# Antibody substitutions at the surface of a STAS domain

The target is a STAS domain-containing protein from *Pseudidiomarina*, possibly one domain of a longer chain. The binder is an antibody Fv. All structures and binding effects described here are predictions, and none has been measured.

Target sequence: MSASIAWSLENGQLVFKGELTRATVPQVWSARGQWQADSKERLVVDLAAVEHVDSAGVAMLLQLKRLLAAQQRELSLTQPSQQFKAIADVSGATELLNL

Starting antibody: VH: EVQLVESGGGLVQPGGSLRLSCAASGFTFSDFYMNWVRQAPGKGLEWVGEIENKAKSYTTHYAESVKGRFTISRDDSKNSLYLQMNSLKTEDTAVYYCARLFEDYSPENLEEYLKFPWGQGTTVTVSS VL: DIVMTQTPLSLSVTPGQPASISCKSSQSDVSELLPFFLNWVLQKPGQSPQRLIYEASNRDSGVPDRFSGSGSGTDFTLKISRVEAEDVGVYYCMQELEGYTFGQGTKLEIK

In silico complex, binder last:
């Protein structure tokens, strides 16, 4: 119950704040249509304010990359934590997410 | 070696109570979420509930079938997981397993997070 | 809740022949994420369950190469390329994204 996640679109960047975990990803994933609504070639996701991440968070970003690729758009991540990078590495996602 | 050993099962009448224990060894117990899973005689596996680690304030989650009757707790100083079962029903008859199912990991603990032990189970029989 | 439905519920296989087990999830808003949280678990006779496959296709440590998992969206498959006597038991798929739900199990026997 205490886990939370917030998102916003700031200067064309998708910003997450809080946790990107199994507890929060199912809820926040429902907003993905709003993340994909503009037509810019690249969506930049800023992870600086993500306090905790697990494999659900990495999986969500992999799937978002796939959805954007189907629209011939790219995903870029900025400021991933060491925790994020380690989980991406174990999951084989490091190269897919350009970490 | 990584081990989970359940105990405390037995025969109990409907409406009764029973407390199960799970002793963990061979891994950093306090880092992991822990789960109870049960299996009725001749039936499949059914998730019972989960308790998160200290970083997540030991938050608990339960299957609807046991919510309000079962309580999961842990004692990290004793590497122990507990299941308090109250208001038992005949349909609670099962082998109860403790297990690690979900991962929440950090760079320092990656090798431990690659192992997903299940215990041997302890049998609870609720007989009217 | 996400419901996991396995087929078949039972199969008998001649040693050395392949086996295939299907697992289908009910639709949910998170179905696109399920492959990252789809596991296969084996319970051998008289033993506790053990995980075989995680993230739909990754073999756990010590699991023989004859086991492979695949799938996406709502449809998942476990294959055993050449069944051996030690493979007998009940196979469950399980999702761990929205709570935890197991399929009904598929009992594998040797002819």
């Amino acid at each position: 119950m205490s886990a939370s996640i917030a998102w916003s679109l700031e200067n064309g960047q998708l910003v997450f704040k809080g946790e990107l975990t199994r507890a929060t990803v199912p809820q926040v994933w429902s907003a993905r249509g709003q993340w994909q609504a503009d037509s810019k070639e690249r969506l930049v996701v800023d992870l600086a304010a993500v306090e905790h991440v697990d494999s659900a968070g990495v999986a969500m970003l992999l799937q978002l990359k796939r959805l954007l690729a189907a629209q011939q758009r790219e995903l870029s991540l900025t400021q991933p934590s060491q925790q994020f990078k380690a989980i991406a590495d174990v999951s084989g996602a490091t190269e897919l997410l350009n970490l | 070696e990584v081990q989970l050993v359940e105990s405390g099962g037995g025969l109990v009448q409907p409406g009764g109570s029973l407390r199960l224990s799970c002793a963990a060894s061979g891994f950093t117990f306090s880092d992991f979420y822990m789960n109870w899973v049960r299996q009725a005689p001749g039936k499949g596996l059914e998730w019972v509930g989960e308790i998160e680690n200290k970083a997540k304030s030991y938050t608990t989650h339960y299957a609807e079938s046991v919510k309000g009757r079962f309580t999961i707790s842990r004692d990290d100083s004793k590497n122990s997981l507990y299941l308090q079962m109250n208001s038992l029903k005949t349909e609670d008859t099962a082998v109860y397993y403790c297990a690690r199912l979900f991962e929440d990991y950090s760079p320092e603990n990656l090798e431990e997070y690659l192992k997903f032990p299940w215990g041997q189970g302890t049998t609870v029989t609720v007989s009217s | 809740d996400i419901v996991m439905t396995q087929t078949p519920l039972s199969l008998s296989v001649t040693p050395g022949q392949p086996a295939s087990i299907s697992c289908k999830s009910s639709q949910s808003d998170v179905s696109e994420l399920l492959p990252f949280f789809l596991n296969w678990v084996l319970q051998k006779p008289g033993q506790s369950p053990q995980r075989l496959i995680y993230e739909a296709s990754n073999r756990d440590s010590g699991v023989p190469d004859r086991f492979s998992g695949s799938g996406s969206g709502t449809d998942f498959t476990l294959k055993i390329s050449r069944v051996e006597a030690e493979d007998v038991g009940v196979y469950y798929c399980m999702q761990e994204l929205e709570g935890y739900t197991f399929g009904q199990g598929t009992k594998l026997e040797i002819k």

Residues are numbered sequentially along each chain, without an antibody numbering scheme.

The target's site is largely helical. Its nonpolar surfaces include P26, W29, A56, A59, L62, I87 and V90, accompanied by the basic residues R32 and R66. Loops supply E19, R22, H52 and D54. Each trial alters the best design so far and is judged against it.

## Trial 1: heavy-chain E50→D and light-chain L33→D

Aspartate replaces both heavy-chain E50, which forms a salt bridge with target R22, and light-chain L33, which rests against target W29 and Q63. The calculation strongly disfavors the pair. No reliable pose emerges, so the new contacts are unknown. The shorter acid may fall short of the arginine, or a charge may be costly beside the tryptophan.

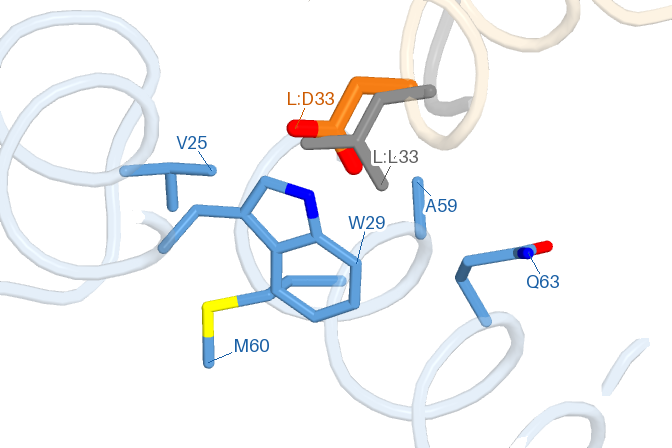
Light-chain L33→D is overlaid on the earlier pose near target W29 and Q63, with the old side chain gray, the new one orange and target residues blue. In every panel, a dashed line is a polar contact in that particular model; the description keeps to bonds found in a majority of the models.

## Trial 2: heavy-chain E103→N and light-chain L33→H

Heavy-chain E103, which only grazes target D54, becomes asparagine, while histidine replaces light-chain L33 against target W29 and Q63. By the model, this variant is far less likely to bind. Its placement is uncertain. A polar ring may suit the leucine's niche poorly, although the two substitutions cannot be separated.

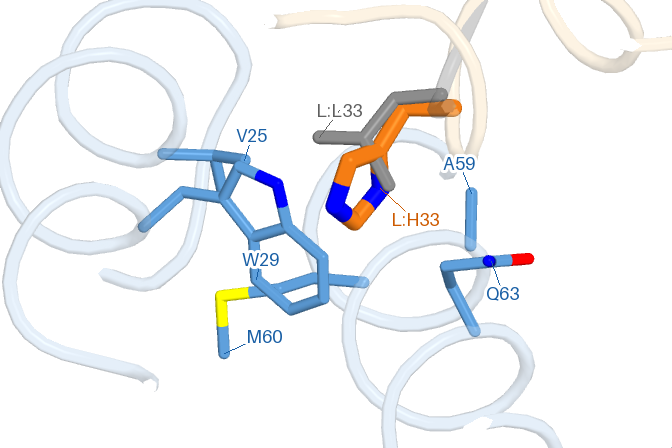
Light-chain L33→H is superimposed on the earlier pose, beside target W29, M60 and Q63.

## Trial 3: light-chain D29→L

Light-chain D29, salt-bridged to target R32, becomes leucine. Predicted binding becomes much less likely, and the model settles on no dependable arrangement. Leucine is similar in size but cannot pair with arginine, which suggests that the charge matters.

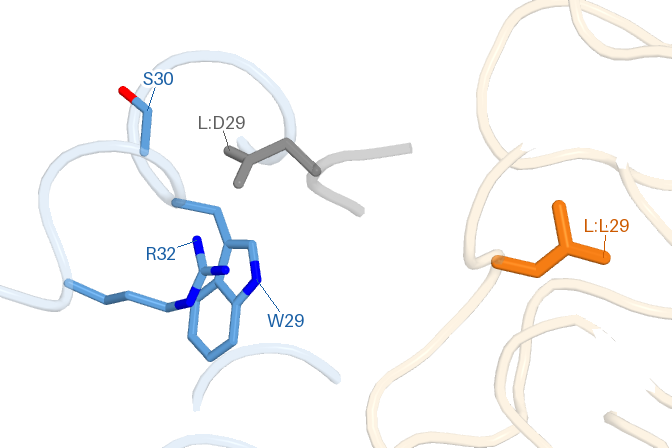
Light-chain D29→L is laid onto the earlier pose near target W29, S30 and R32.

## Trial 4: heavy-chain L110→P

Proline replaces heavy-chain L110, a CDR-H3 residue lying against target V90. The calculation favors the substitution, and it is carried forward. Proline only brushes the valine, and heavy-chain D104 loses its hydrogen bond to target H52. The contacts therefore do not explain the gain; proline's restricted backbone may favor a useful loop shape.

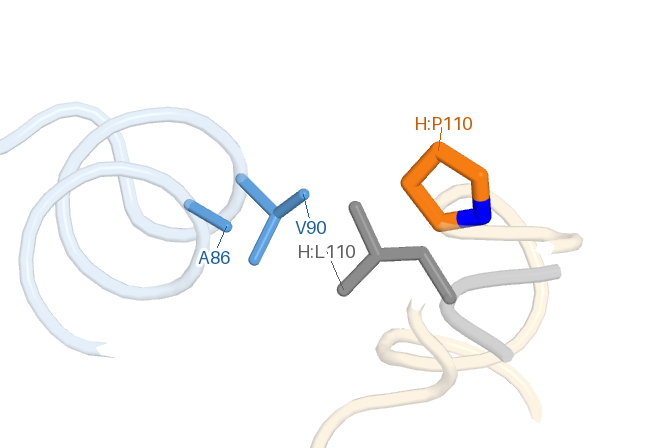
Heavy-chain L110→P is shown with target A86 and V90.

## Trial 5: heavy-chain F102→D and light-chain Y100→E

Acids replace two aromatics: heavy-chain F102, which contacts target R22 and D54, and light-chain Y100, which leans on R22 and hydrogen-bonds to it. The variant is far less likely to bind, by the model. Neither acid keeps a stable target contact, and heavy-chain Y105 trades target V90 for Q83. Lost ring packing is a plausible cause, as is repulsion from target D54.

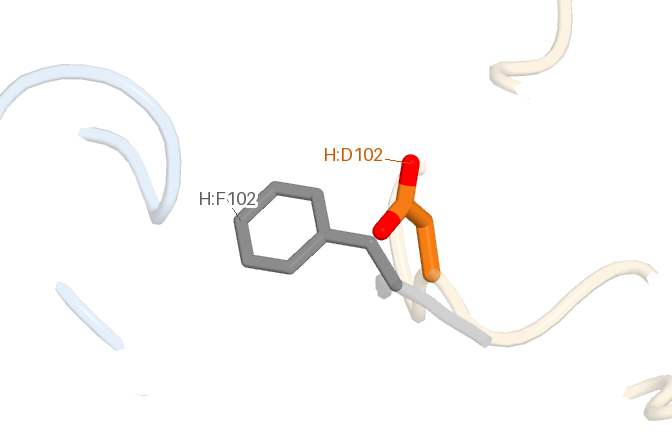
Heavy-chain F102→D appears with the old binder laid onto the new pose and no target residue close enough to draw.

## Trial 6: heavy-chain E52→D and P110→L

Heavy-chain E52, with no lasting target contact, becomes aspartate, and heavy-chain P110, just touching target V90, reverts to leucine. This combination is disfavored by the calculation. The aspartate finds no steady partner, while the packing against V90 and the bond from heavy-chain D104 to target H52 both return. The result fits a loss of the proline's benefit, though E52→D may contribute.

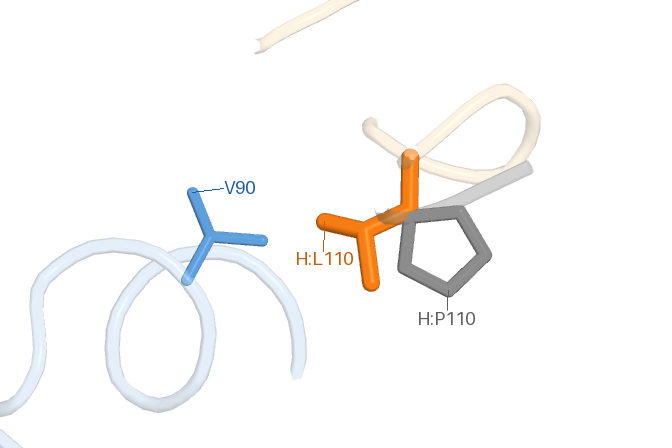
Heavy-chain P110→L is shown beside target V90.

## Trial 7: heavy-chain F102→D and light-chain L33→D

Aspartates replace heavy-chain F102, against target R22 and D54, and light-chain L33, against target W29 and Q63. The model finds binding much less likely and offers no trustworthy pose. Both substitutions exchange nonpolar surface for a charge that is probably expensive to remove from water, but neither is tested alone.

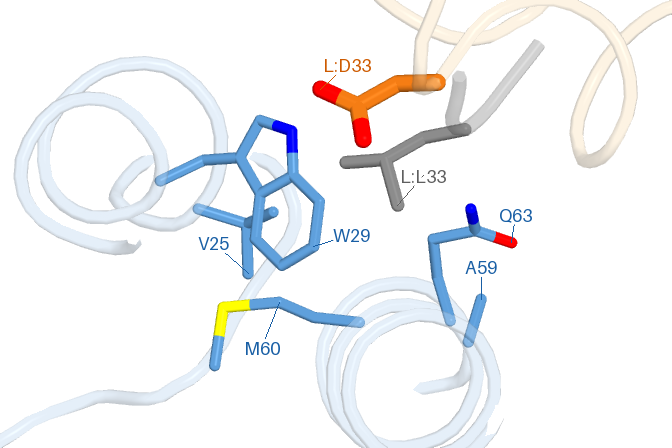
Light-chain L33→D is placed on the earlier pose among target V25, W29, A59, M60 and Q63.

## Trial 8: light-chain F36→L

Light-chain F36, spanning target A59 and L62, becomes leucine. The substitution is strongly disfavored by the calculation. Leucine retains the contact with A59 but loses L62. Nonpolar character alone seems insufficient, and the ring's reach may be needed to cover successive turns of the helix.

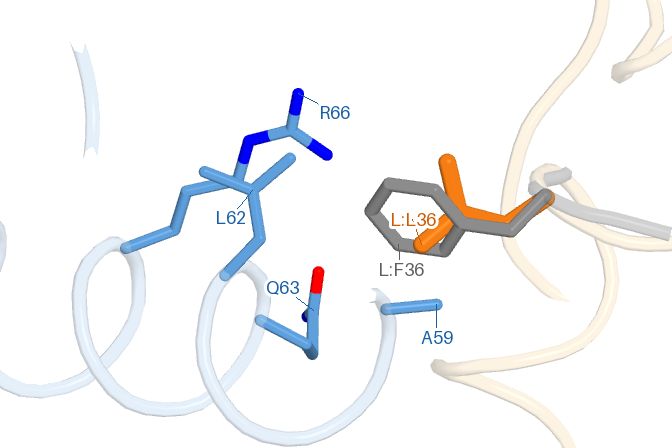
Light-chain F36→L is shown with target A59, L62, Q63 and R66.

## Trial 9: heavy-chain K56→R

Arginine replaces heavy-chain K56, the salt-bridge partner of target E19. By the model, binding is about as likely as before, and lysine stays. Arginine makes the same bridge, suggesting that either positive side chain serves.

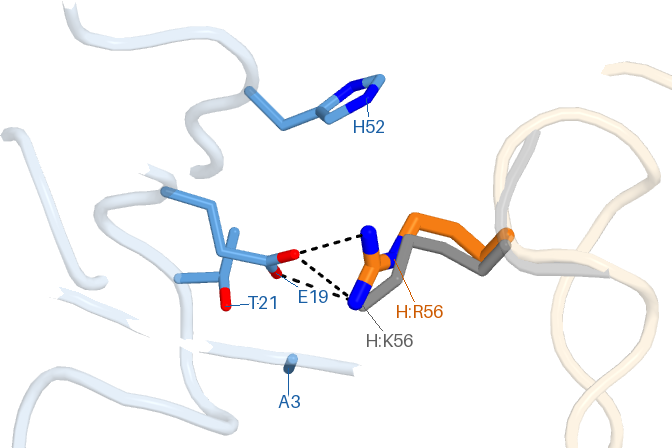
Heavy-chain K56→R appears near target A3, E19, T21 and H52.

## Trial 10: light-chain L33→F

Light-chain L33, against target W29 and Q63, becomes phenylalanine. The calculation disfavors this by a wide margin. The ring keeps both contacts and adds target V25, A59 and M60. However, light-chain D29 loses its bridge to target R32, and light-chain E32 leaves target Q63. The larger residue may displace its CDR-L1 neighbors, so that broader contact at one position costs more elsewhere.

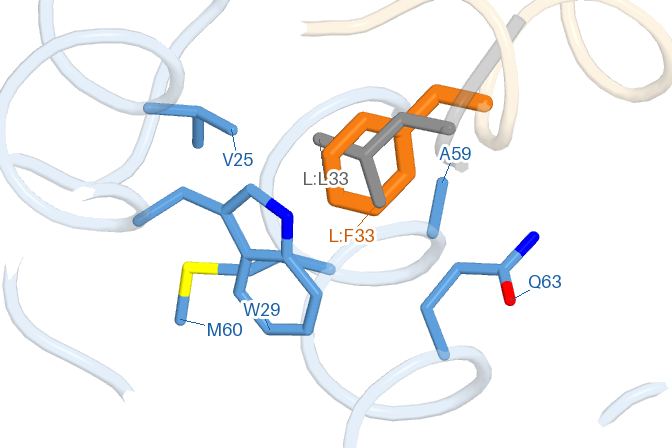
Light-chain L33→F is shown among target V25, W29, A59, M60 and Q63.

## Trial 11: light-chain E32→L and Y100→E

Leucine replaces light-chain E32, which pairs with target R32 and touches Q63. Glutamate replaces light-chain Y100, which is packed against and hydrogen-bonded to target R22. Together they make binding far less likely in the model. Leucine meets target W29 and L67, and the new glutamate forms a salt bridge with R22. These contacts apparently fail to repay the loss of the R32 bridge, the tyrosine ring, or both.

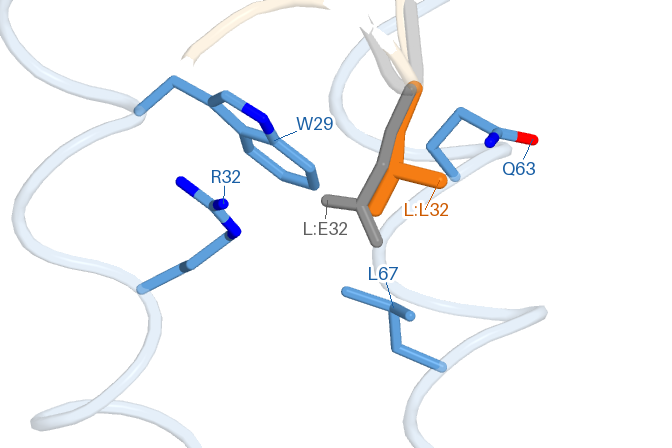
Light-chain E32→L is drawn with target W29, R32, Q63 and L67.

## Trial 12: light-chain P35→D and E98→I

Light-chain P35, without a persistent target contact, becomes aspartate, and light-chain E98, now only skimming target P26, becomes isoleucine. The variant is more likely to bind, by the model, and both substitutions are kept. Aspartate forms a salt bridge with target R66, and isoleucine settles against P26. Heavy-chain D104 also regains its bond to target H52, and light-chain E32 gains contact with target W29. Each new residue complements its partner, acid to base and hydrocarbon to proline ring, so either or both may be responsible.

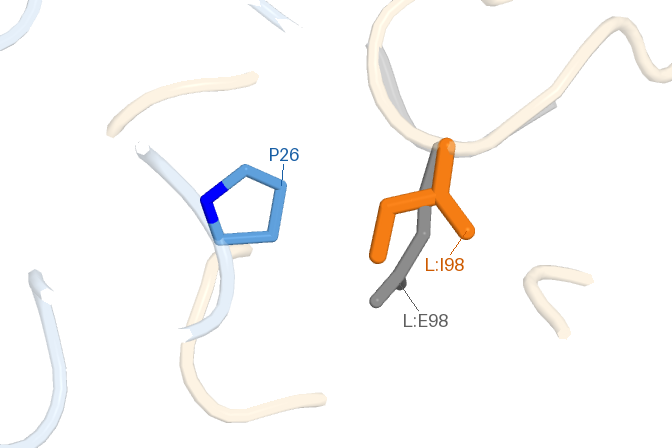
Light-chain E98→I is shown beside target P26.

## Trial 13: light-chain L97→D

Aspartate replaces light-chain L97, which also lies against target P26. The calculation heavily disfavors it. A backbone hydrogen bond with target R22 replaces the packing, and heavy-chain Y33 and E52 engage that arginine too. Meanwhile, light-chain D29 and F37 lose target R32 and A59 respectively, and heavy-chain D104 loses its bond to target H52. Extra contacts around R22 seem a poor exchange for nonpolar cover on P26 and these other interactions.

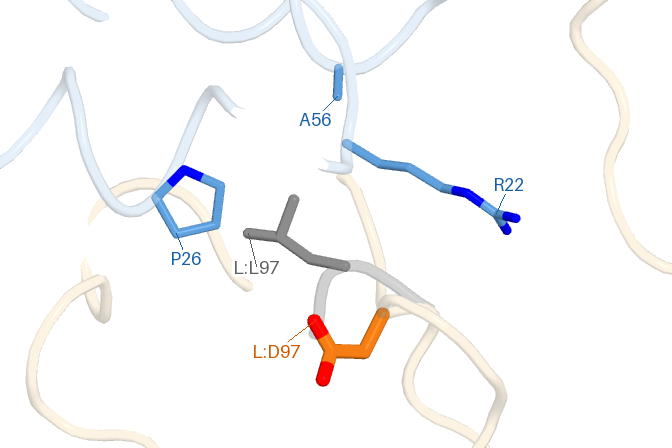
Light-chain L97→D appears with target R22, P26 and A56.

## Trial 14: light-chain E32→W

Light-chain E32, now packed against and hydrogen-bonded to target W29 while bridging to R32, becomes tryptophan. Binding is much less likely, by the model. The indole contacts target W29, A59, M60 and Q63, but the salt bridge is gone and the pose shifts. Heavy-chain F102 loses target D54, and heavy-chain Y113 loses target S55 and V90. As with leucine here, nonpolar contact appears unable to replace the charge pair.

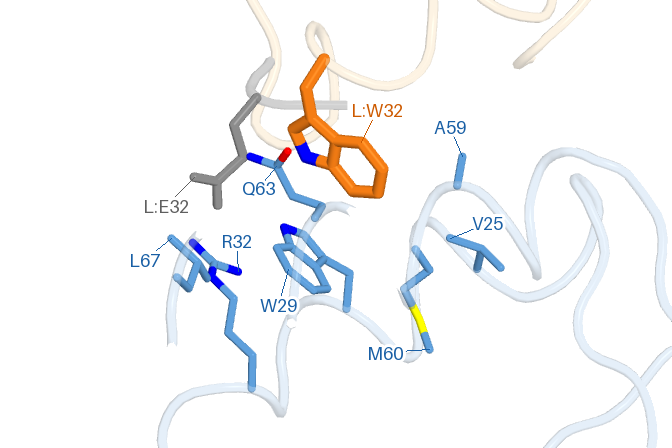
Light-chain E32→W is shown near target W29, R32, A59, M60 and Q63.

## Trial 15: heavy-chain E103→G and F116→S

Heavy-chain E103 becomes glycine and heavy-chain F116 becomes serine; at this stage neither touches the target consistently. The calculation favors the pair, and both are retained. Glycine makes only slight contact with target D54, serine has no steady partner, and light-chain Y100 loses its hydrogen bond to target R22. These contacts do not account for the gain. Removing an acid near D54 may ease repulsion, or either substitution may reshape CDR-H3.

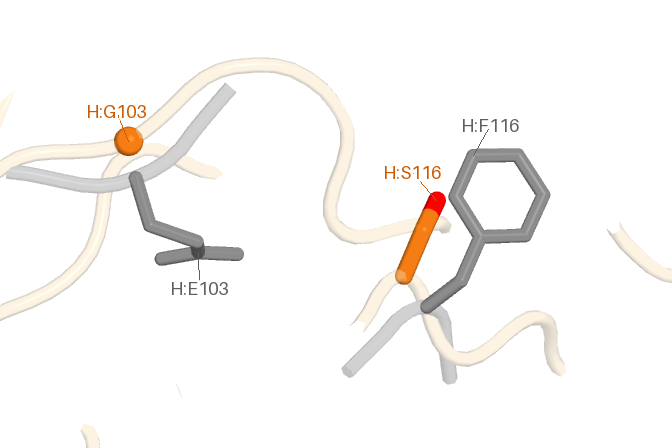
Heavy-chain E103→G and F116→S are shown with no target residue near enough to draw.

## The resulting design

The best design overall carries heavy-chain E103→G, L110→P and F116→S with light-chain P35→D and E98→I. By the model, it is far more likely to bind than the starting antibody, and its interface is predicted with confidence.

Final antibody: VH: EVQLVESGGGLVQPGGSLRLSCAASGFTFSDFYMNWVRQAPGKGLEWVGEIENKAKSYTTHYAESVKGRFTISRDDSKNSLYLQMNSLKTEDTAVYYCARLFGDYSPENPEEYLKSPWGQGTTVTVSS VL: DIVMTQTPLSLSVTPGQPASISCKSSQSDVSELLDFFLNWVLQKPGQSPQRLIYEASNRDSGVPDRFSGSGSGTDFTLKISRVEAEDVGVYYCMQELIGYTFGQGTKLEIK

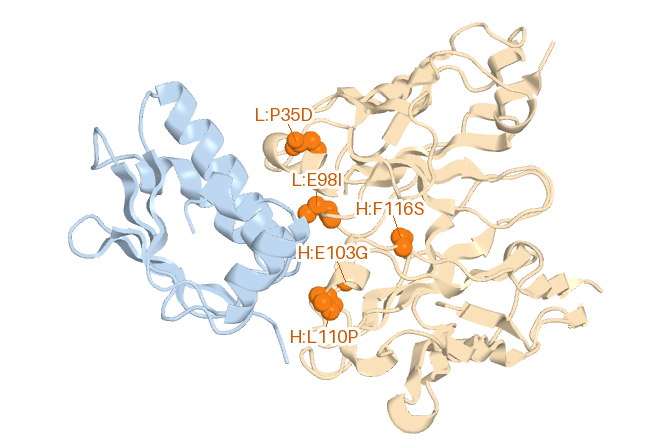
The whole complex shows the target in pale blue and the binder in pale orange, with side chains that differ from the start as orange spheres.

## What this target wants from a binder

The predictions favor acids facing the target's helical arginines: light-chain D29 and E32 at R32, and probably light-chain D35 at R66. Target E19 accepts either lysine or arginine at heavy-chain position 56.

On the nonpolar surfaces, they favor closely fitted side chains: light-chain L33 against target W29, light-chain F36 across target A59 and L62, and light-chain L97 on target P26, joined there by light-chain I98.

Target R22 has mixed partners in the favored design: the acid of heavy-chain E50, the rings of heavy-chain F102 and light-chain Y100, and backbone hydrogen bonds involving light-chain E96 and G99. Heavy-chain Y105 and Y113, never substituted, cover the region around target I87. Within CDR-H3, proline at position 110 and the glycine and serine pair are favored despite making little contact.

The predictions argue against putting acids at established packing positions, shrinking light-chain F36, enlarging light-chain L33, or trading the bridges to target R32 for hydrophobic bulk.